# An antibody Fv against a GIY-YIG domain-containing protein

The target is a GIY-YIG domain-containing protein from Atribacterota, possibly a single domain of it: MSTYLLFLKLPKITNIPVGKLGQFSFPAGQYIYVGRAKKNLETRLERHQRKNKTLHWHIDYLLHYAKLEKIITYDGNDECGLAKHLAFQPGITAPVSKFGSSDCSCGSHLFHLNGSHSSLGLPPGYTIFFNS

The starting antibody Fv is: VH: DVQLQESGPSLVKPSQTLSLTCSVTGDSISSGYWSWIRKFPGNRLEYMGYVTSSGNTFYNPSLKSRISITRDTSKNQYYLDLNSVTTEDTATYYCANEYGLYWGQGTLVTVSA VL: DIVLTQSPATLSVTPGNSVSLSCRASQSVEVNLHWYQQKSHESPRLLIKYASTSLSGIPSRFRGRGRGTRFRLSINSVETEDFGMYFCQQASERTVTFGGGTKLEIK

The site spans target Tyr74 to Pro90, which runs from a strand through a loop into a helix and beyond, and the loop from His117 to Tyr126. Numbering is sequential along each chain, not by an antibody scheme. Every structure and binding outcome here comes from computer prediction, not measurement. Each variant is built on and compared with the baseline, the best design so far.

## The heavy-chain loops and their neighbors

The starting Fv has no reliable pose, so none of its contacts can be assigned. What does heavy-chain p.Tyr50His do in CDR-H2? It ranks worse. The pose remains uncertain and offers no structural explanation.

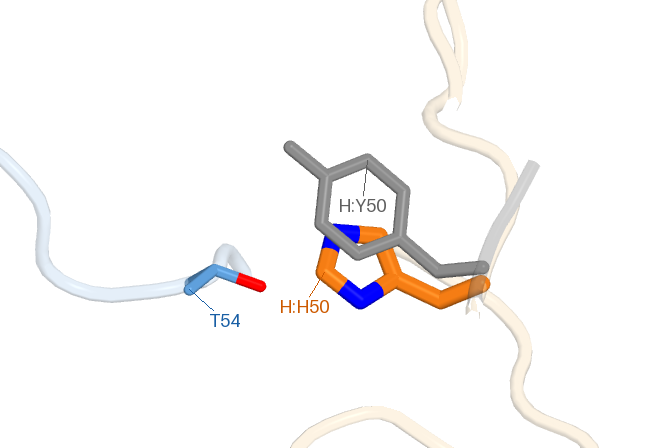
Heavy-chain p.Tyr50His is overlaid near target Thr54, with the old side chain gray, the new one orange and target residues blue. In every panel, a dashed line is a polar contact in that particular model; only those that persist from model to model count as bonds in the text.

What about heavy-chain p.Glu98Tyr, which exchanges an acid for an aromatic ring in CDR-H3? Computed binding goes up, and this variant becomes the baseline. A pose now emerges, with Tyr98 grazing target His85. A ring may suit this helix face better than a charge, though so light a contact is thin evidence.

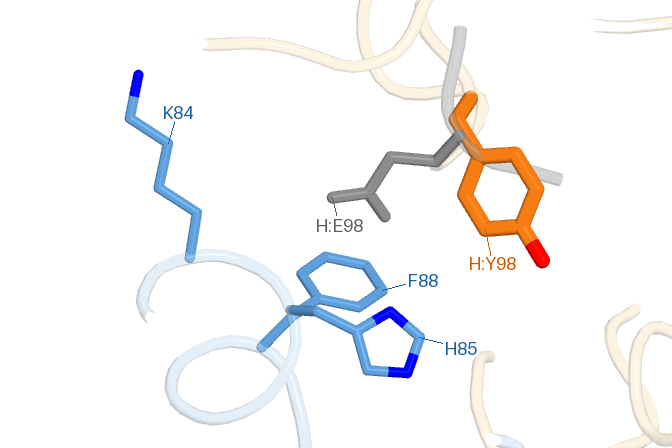
Heavy-chain p.Glu98Tyr is shown with target Lys84, His85 and Phe88.

Heavy-chain Thr52 and Tyr98 lightly touch target Asp78 and His85, respectively, and light-chain Asn32 brushes target Ser119. How does heavy-chain p.Thr52Asn/p.Tyr98His fare together with light-chain p.Asn32Tyr? The combination is predicted to be strongly deleterious. No dependable pose survives, and no single replacement can be blamed.

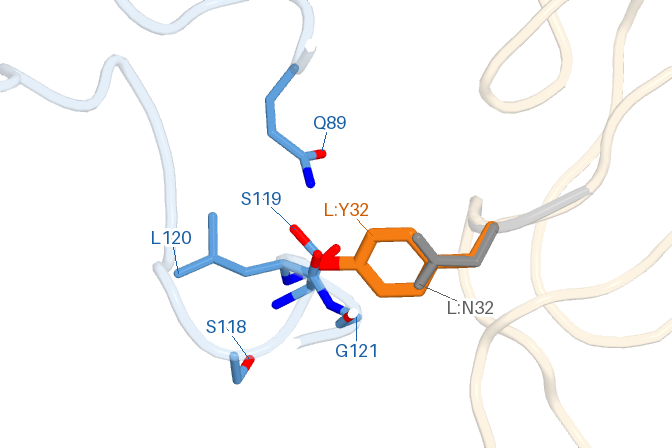
Light-chain p.Asn32Tyr is overlaid on the earlier pose, beside target Gln89 and Ser118 to Gly121.

Heavy-chain Asn56, in CDR-H2, only just reaches target Asp75. What follows from shortening it with p.Asn56Ser? The variant outperforms the baseline in silico and takes its place. Ser56 packs against Asp75 and hydrogen-bonds to it, probably because a compact hydroxyl fits well beside this acid.

The pose also shifts. Heavy-chain Ser31 and Gly32 meet target Asn77, and heavy-chain Tyr33 reaches target Tyr74. In exchange, Ser31 loses its hydrogen bond to target Lys84, and Tyr33 its hydrogen bond to Asp78 and its packing on Gly81.

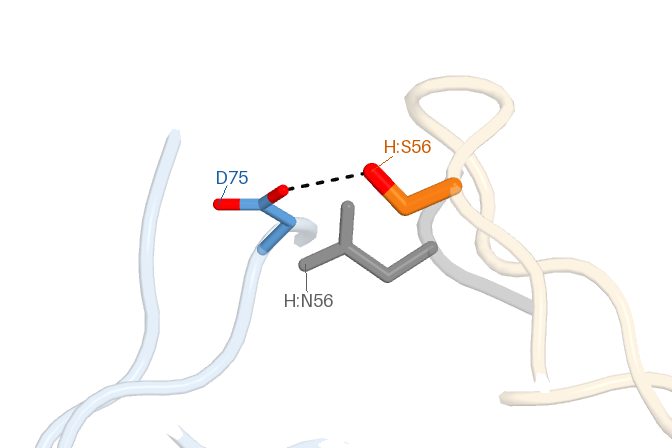
Heavy-chain p.Asn56Ser is overlaid beside target Asp75.

Heavy-chain Tyr98 now rests on target Pro123 and Pro124. Its neighbor Tyr99 hydrogen-bonds to target Asp78 and packs against Asp78, Gly81, His85 and Pro123, while light-chain Ser92 skims target Leu122 and Pro124. What happens with heavy-chain p.Tyr98Trp/p.Tyr99Asp plus light-chain p.Ser92Asn? Computed binding goes down.

Trp98 takes over the Asp78 bond and packs on Leu82, His85 and Pro123, but Asp99 merely grazes His85 and Asn92 remains peripheral. Light-chain Glu93 also loses its hydrogen bond to target Tyr126. The tryptophan's gains may not cover these losses, although the three effects cannot be separated.

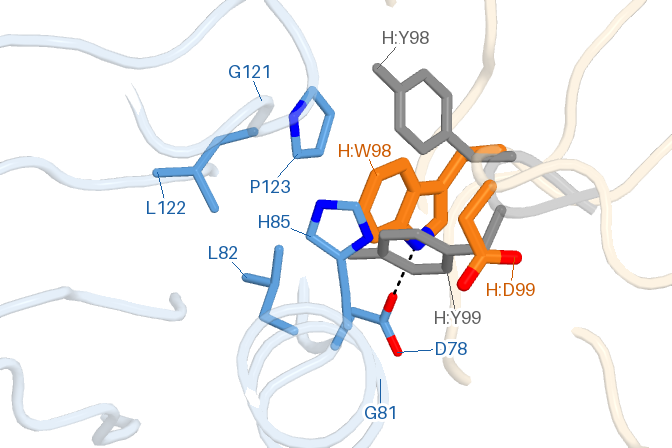
Heavy-chain p.Tyr98Trp/p.Tyr99Asp is shown with target Asp78, Gly81, Leu82, His85 and Gly121 to Pro123.

## CDR-L2 and the rim of the site

Light-chain Tyr50 lies against target His85, Phe88, Gln89 and Pro90, with hydrogen bonds to His85 and the Leu120 backbone. What is the effect of p.Tyr50Val here? The variant ranks far worse and has no trustworthy pose. Valine is presumably too short to cover this surface, and its side chain cannot form hydrogen bonds.

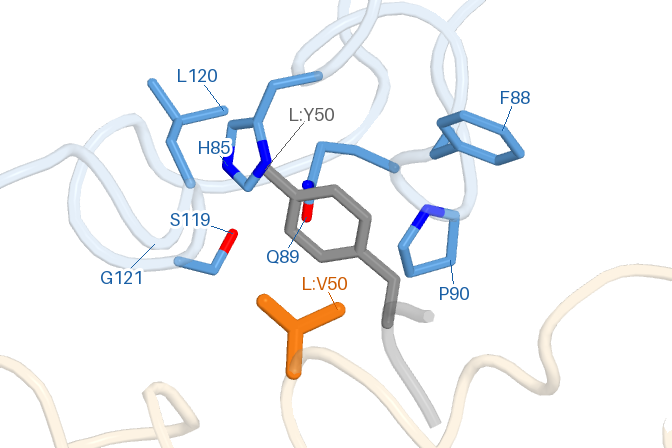
Light-chain p.Tyr50Val is shown with target His85, Phe88 to Pro90 and Ser119 to Gly121.

Next door, light-chain framework Lys49 hydrogen-bonds to target His85 and packs on His85 and Phe88. Heavy-chain Gly32 shares a backbone hydrogen bond with target Asn77, and light-chain Ser92 still skims Leu122 and Pro124. Where does heavy-chain p.Gly32Ala with light-chain p.Lys49Thr/p.Ser92Thr lead? Computed binding drops sharply, and the pose becomes uncertain. Losing lysine's reach or glycine's flexibility could each matter, but neither is tested alone.

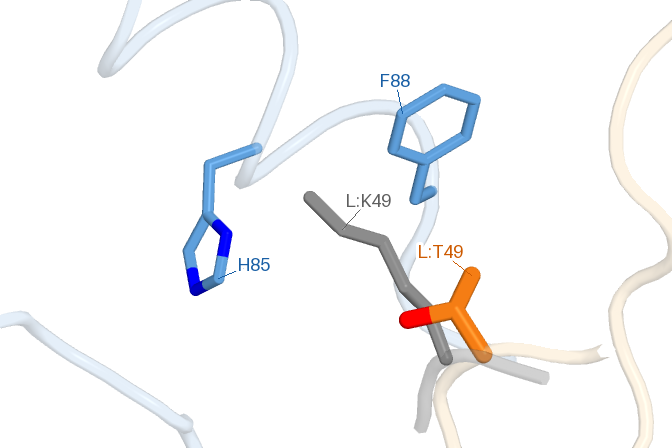
Light-chain p.Lys49Thr is shown with target His85 and Phe88.

Heavy-chain Ser54, in CDR-H2, makes only glancing contact with target Gly76. How does the longer side chain of p.Ser54Gln fare? It underperforms badly in silico, with no settled pose. The old contact explains little, though there may be no room for glutamine beside this loop.

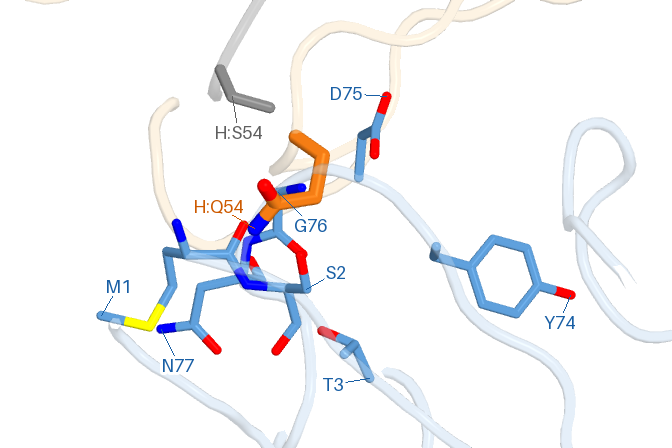
Heavy-chain p.Ser54Gln is overlaid on the earlier pose, near target Met1 to Thr3 and Tyr74 to Asn77.

Light-chain Glu30, in CDR-L1, packs on target Ser118 and hydrogen-bonds to its side chain and to the backbone of Ser118 and Ser119. What does removing the charge with p.Glu30Gln do? The replacement is predicted to be deleterious. Gln30 only brushes Ser119, suggesting that a carboxylate is the better hydrogen-bond acceptor for this loop. The pose moves too: heavy-chain Asp27 and Ser31 engage target Lys84, while CDR-H1 lets go of Asn77 and Tyr74.

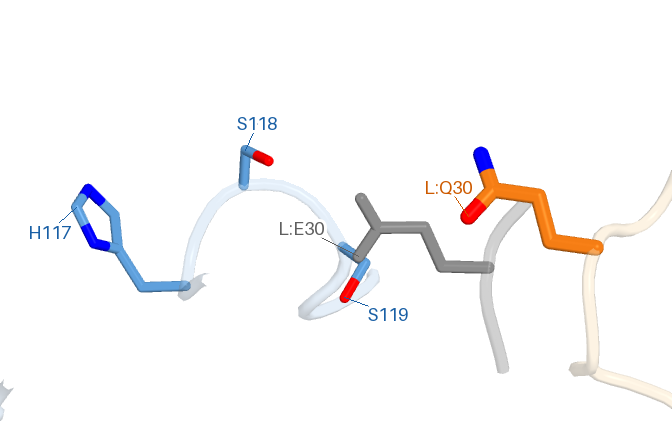
Light-chain p.Glu30Gln is shown with target His117, Ser118 and Ser119.

## Around target Pro123 and Pro124

Heavy-chain Tyr50 packs on target Pro124 and hydrogen-bonds to its backbone. Could the arginine of p.Tyr50Arg do the same job? The variant ranks far worse, and no reliable pose remains. Arginine can donate hydrogen bonds, but it probably lacks the rigid ring face that suits a proline.

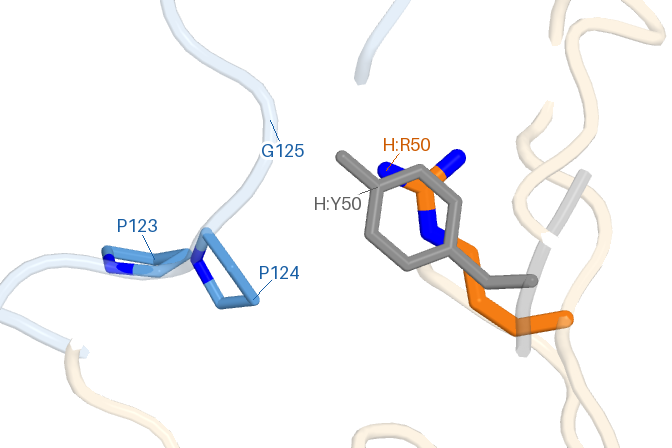
Heavy-chain p.Tyr50Arg is shown with target Pro123, Pro124 and Gly125.

Heavy-chain Tyr33, in CDR-H1, lies against target Tyr74, Asp78 and Pro123. What comes of removing its side chain with p.Tyr33Gly? Computed binding falls steeply, and the Fv cannot be placed with confidence. The ring likely bridges the two stretches of the site, which glycine cannot do.

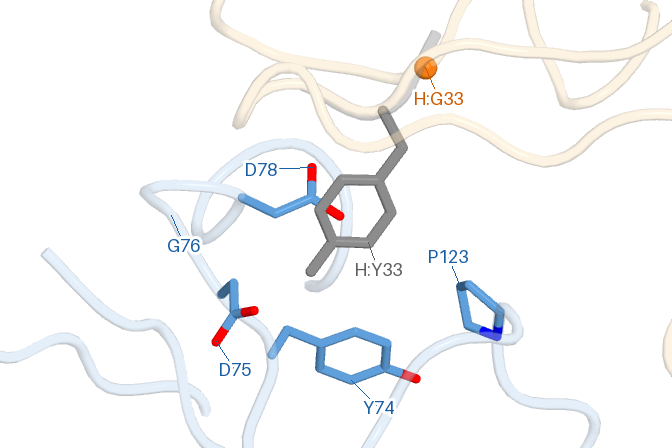
Heavy-chain p.Tyr33Gly is shown with target Tyr74 to Gly76, Asp78 and Pro123.

What if heavy-chain Tyr50 meets Pro124 with a purely hydrophobic side chain, through p.Tyr50Ile? This is predicted to be strongly deleterious. Ile50 hardly reaches Pro124 and makes no backbone bond, so hydrophobicity alone seems insufficient. The pose shifts, with CDR-H1 trading target Asn77 and Tyr74 for polar contacts with Lys84 and Asp78.

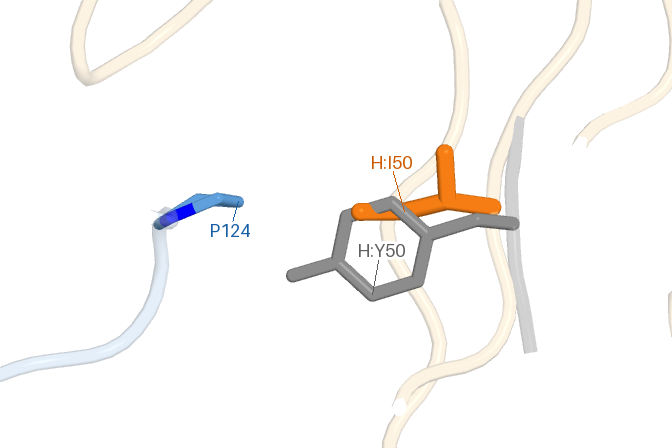
Heavy-chain p.Tyr50Ile is overlaid beside target Pro124.

And a short acid at that same Pro124 contact, heavy-chain p.Tyr50Asp? It ranks far worse, without a dependable pose. Aspartate offers neither a ring nor a donor for a backbone carbonyl. Together with the histidine, arginine and isoleucine results, this suggests that the position needs tyrosine's combination of ring, reach and hydroxyl.

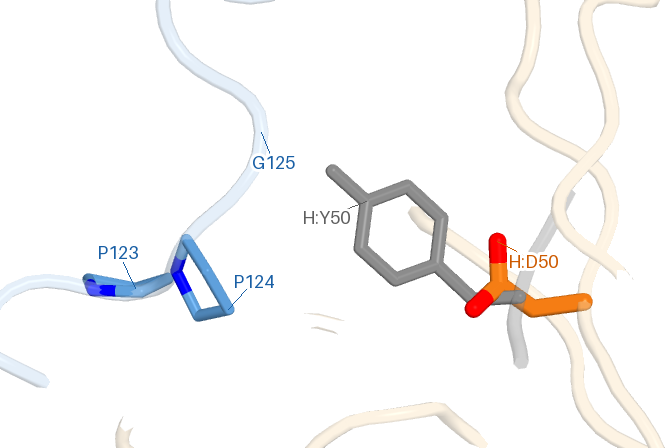
Heavy-chain p.Tyr50Asp is shown with target Pro123, Pro124 and Gly125.

## Around target Phe88

Heavy-chain Ser53 brushes target Gly76 and Asn77, and heavy-chain Leu101 has no consistent contact. Heavy-chain Tyr99 still bonds to Asp78 and packs on Asp78, Gly81, His85 and Pro123. What does p.Ser53Gly/p.Tyr99Ser/p.Leu101Glu do? It is predicted to be beneficial and becomes the baseline.

Ser99 and Glu101 both pack on target Phe88, while Gly53 grazes Asp78. In the shifted pose, heavy-chain Asp27 forms a salt bridge with target Lys84, Tyr33 packs on Gly81 and Tyr50 gains Pro123. The CDR-H1 contacts with Asn77 and Tyr74 disappear. Smaller side chains may let the Fv settle differently, but no one replacement can take the credit.

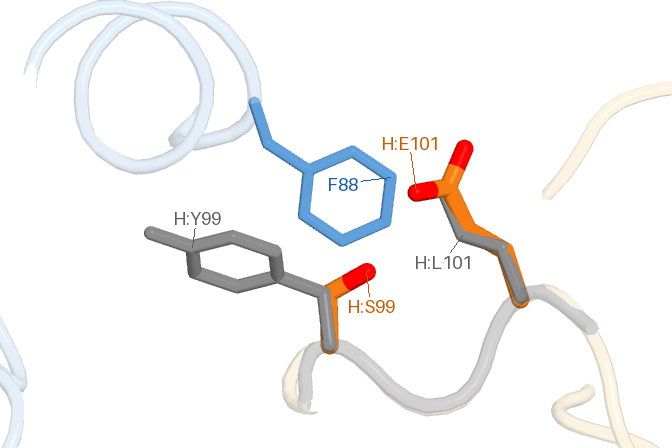
Heavy-chain p.Tyr99Ser/p.Leu101Glu is overlaid beside target Phe88.

Light-chain Tyr50 now packs on target Phe88, Gln89 and Pro90. Does its hydroxyl matter, as p.Tyr50Phe tests? The variant underperforms in silico. Phe50 keeps Gln89 and Pro90 but loses Phe88, and light-chain Glu30 moves its packing from target Ser119 to Ser118. The hydroxyl may help seat the ring, although it makes no hydrogen bond to the target in this baseline, so the explanation is incomplete.

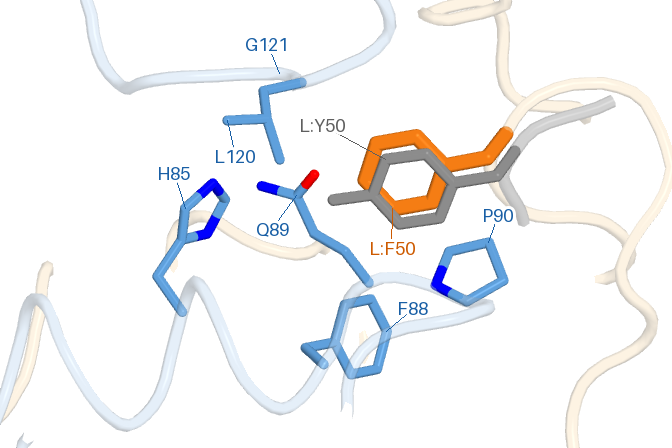
Light-chain p.Tyr50Phe is shown with target His85, Phe88 to Pro90, Leu120 and Gly121.

## What this target wants from a binder

The best design carries heavy-chain p.Ser53Gly/p.Asn56Ser/p.Glu98Tyr/p.Tyr99Ser/p.Leu101Glu and the original light chain. It ranks far better than the start, with a confidently predicted interface: VH: DVQLQESGPSLVKPSQTLSLTCSVTGDSISSGYWSWIRKFPGNRLEYMGYVTGSGSTFYNPSLKSRISITRDTSKNQYYLDLNSVTTEDTATYYCANYSGEYWGQGTLVTVSA VL: DIVLTQSPATLSVTPGNSVSLSCRASQSVEVNLHWYQQKSHESPRLLIKYASTSLSGIPSRFRGRGRGTRFRLSINSVETEDFGMYFCQQASERTVTFGGGTKLEIK

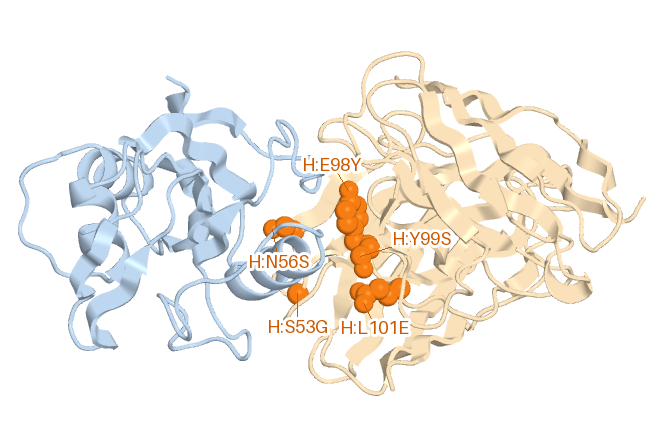
The final complex shows the target in pale blue, the binder in pale orange and side chains that differ from the start as orange spheres.

The predictions favor tyrosines at the core. Heavy-chain Tyr33, Tyr50 and Tyr98 gather around target Pro123, with Tyr50, Tyr98 and the untested Phe58 on Pro124. Light-chain Tyr50 covers target Phe88 to Pro90, supported by light-chain Lys49 and Thr53 and heavy-chain Ser99 and Glu101.

Along target Asp75 to Asp78, they favor small hydroxyl side chains: heavy-chain Ser54 and Ser56, alongside Thr52. At the rim they favor an acid, light-chain Glu30, against target Ser118. Further modelled contacts, not tested individually, link heavy-chain Asp27 to target Lys84, light-chain Asn32 to Ser119 and Gly121, and light-chain Glu93 to Tyr126.

The predictions argue against replacing Tyr50 in either chain, stripping heavy-chain Tyr33 of its ring, lengthening heavy-chain Ser54 or neutralizing light-chain Glu30.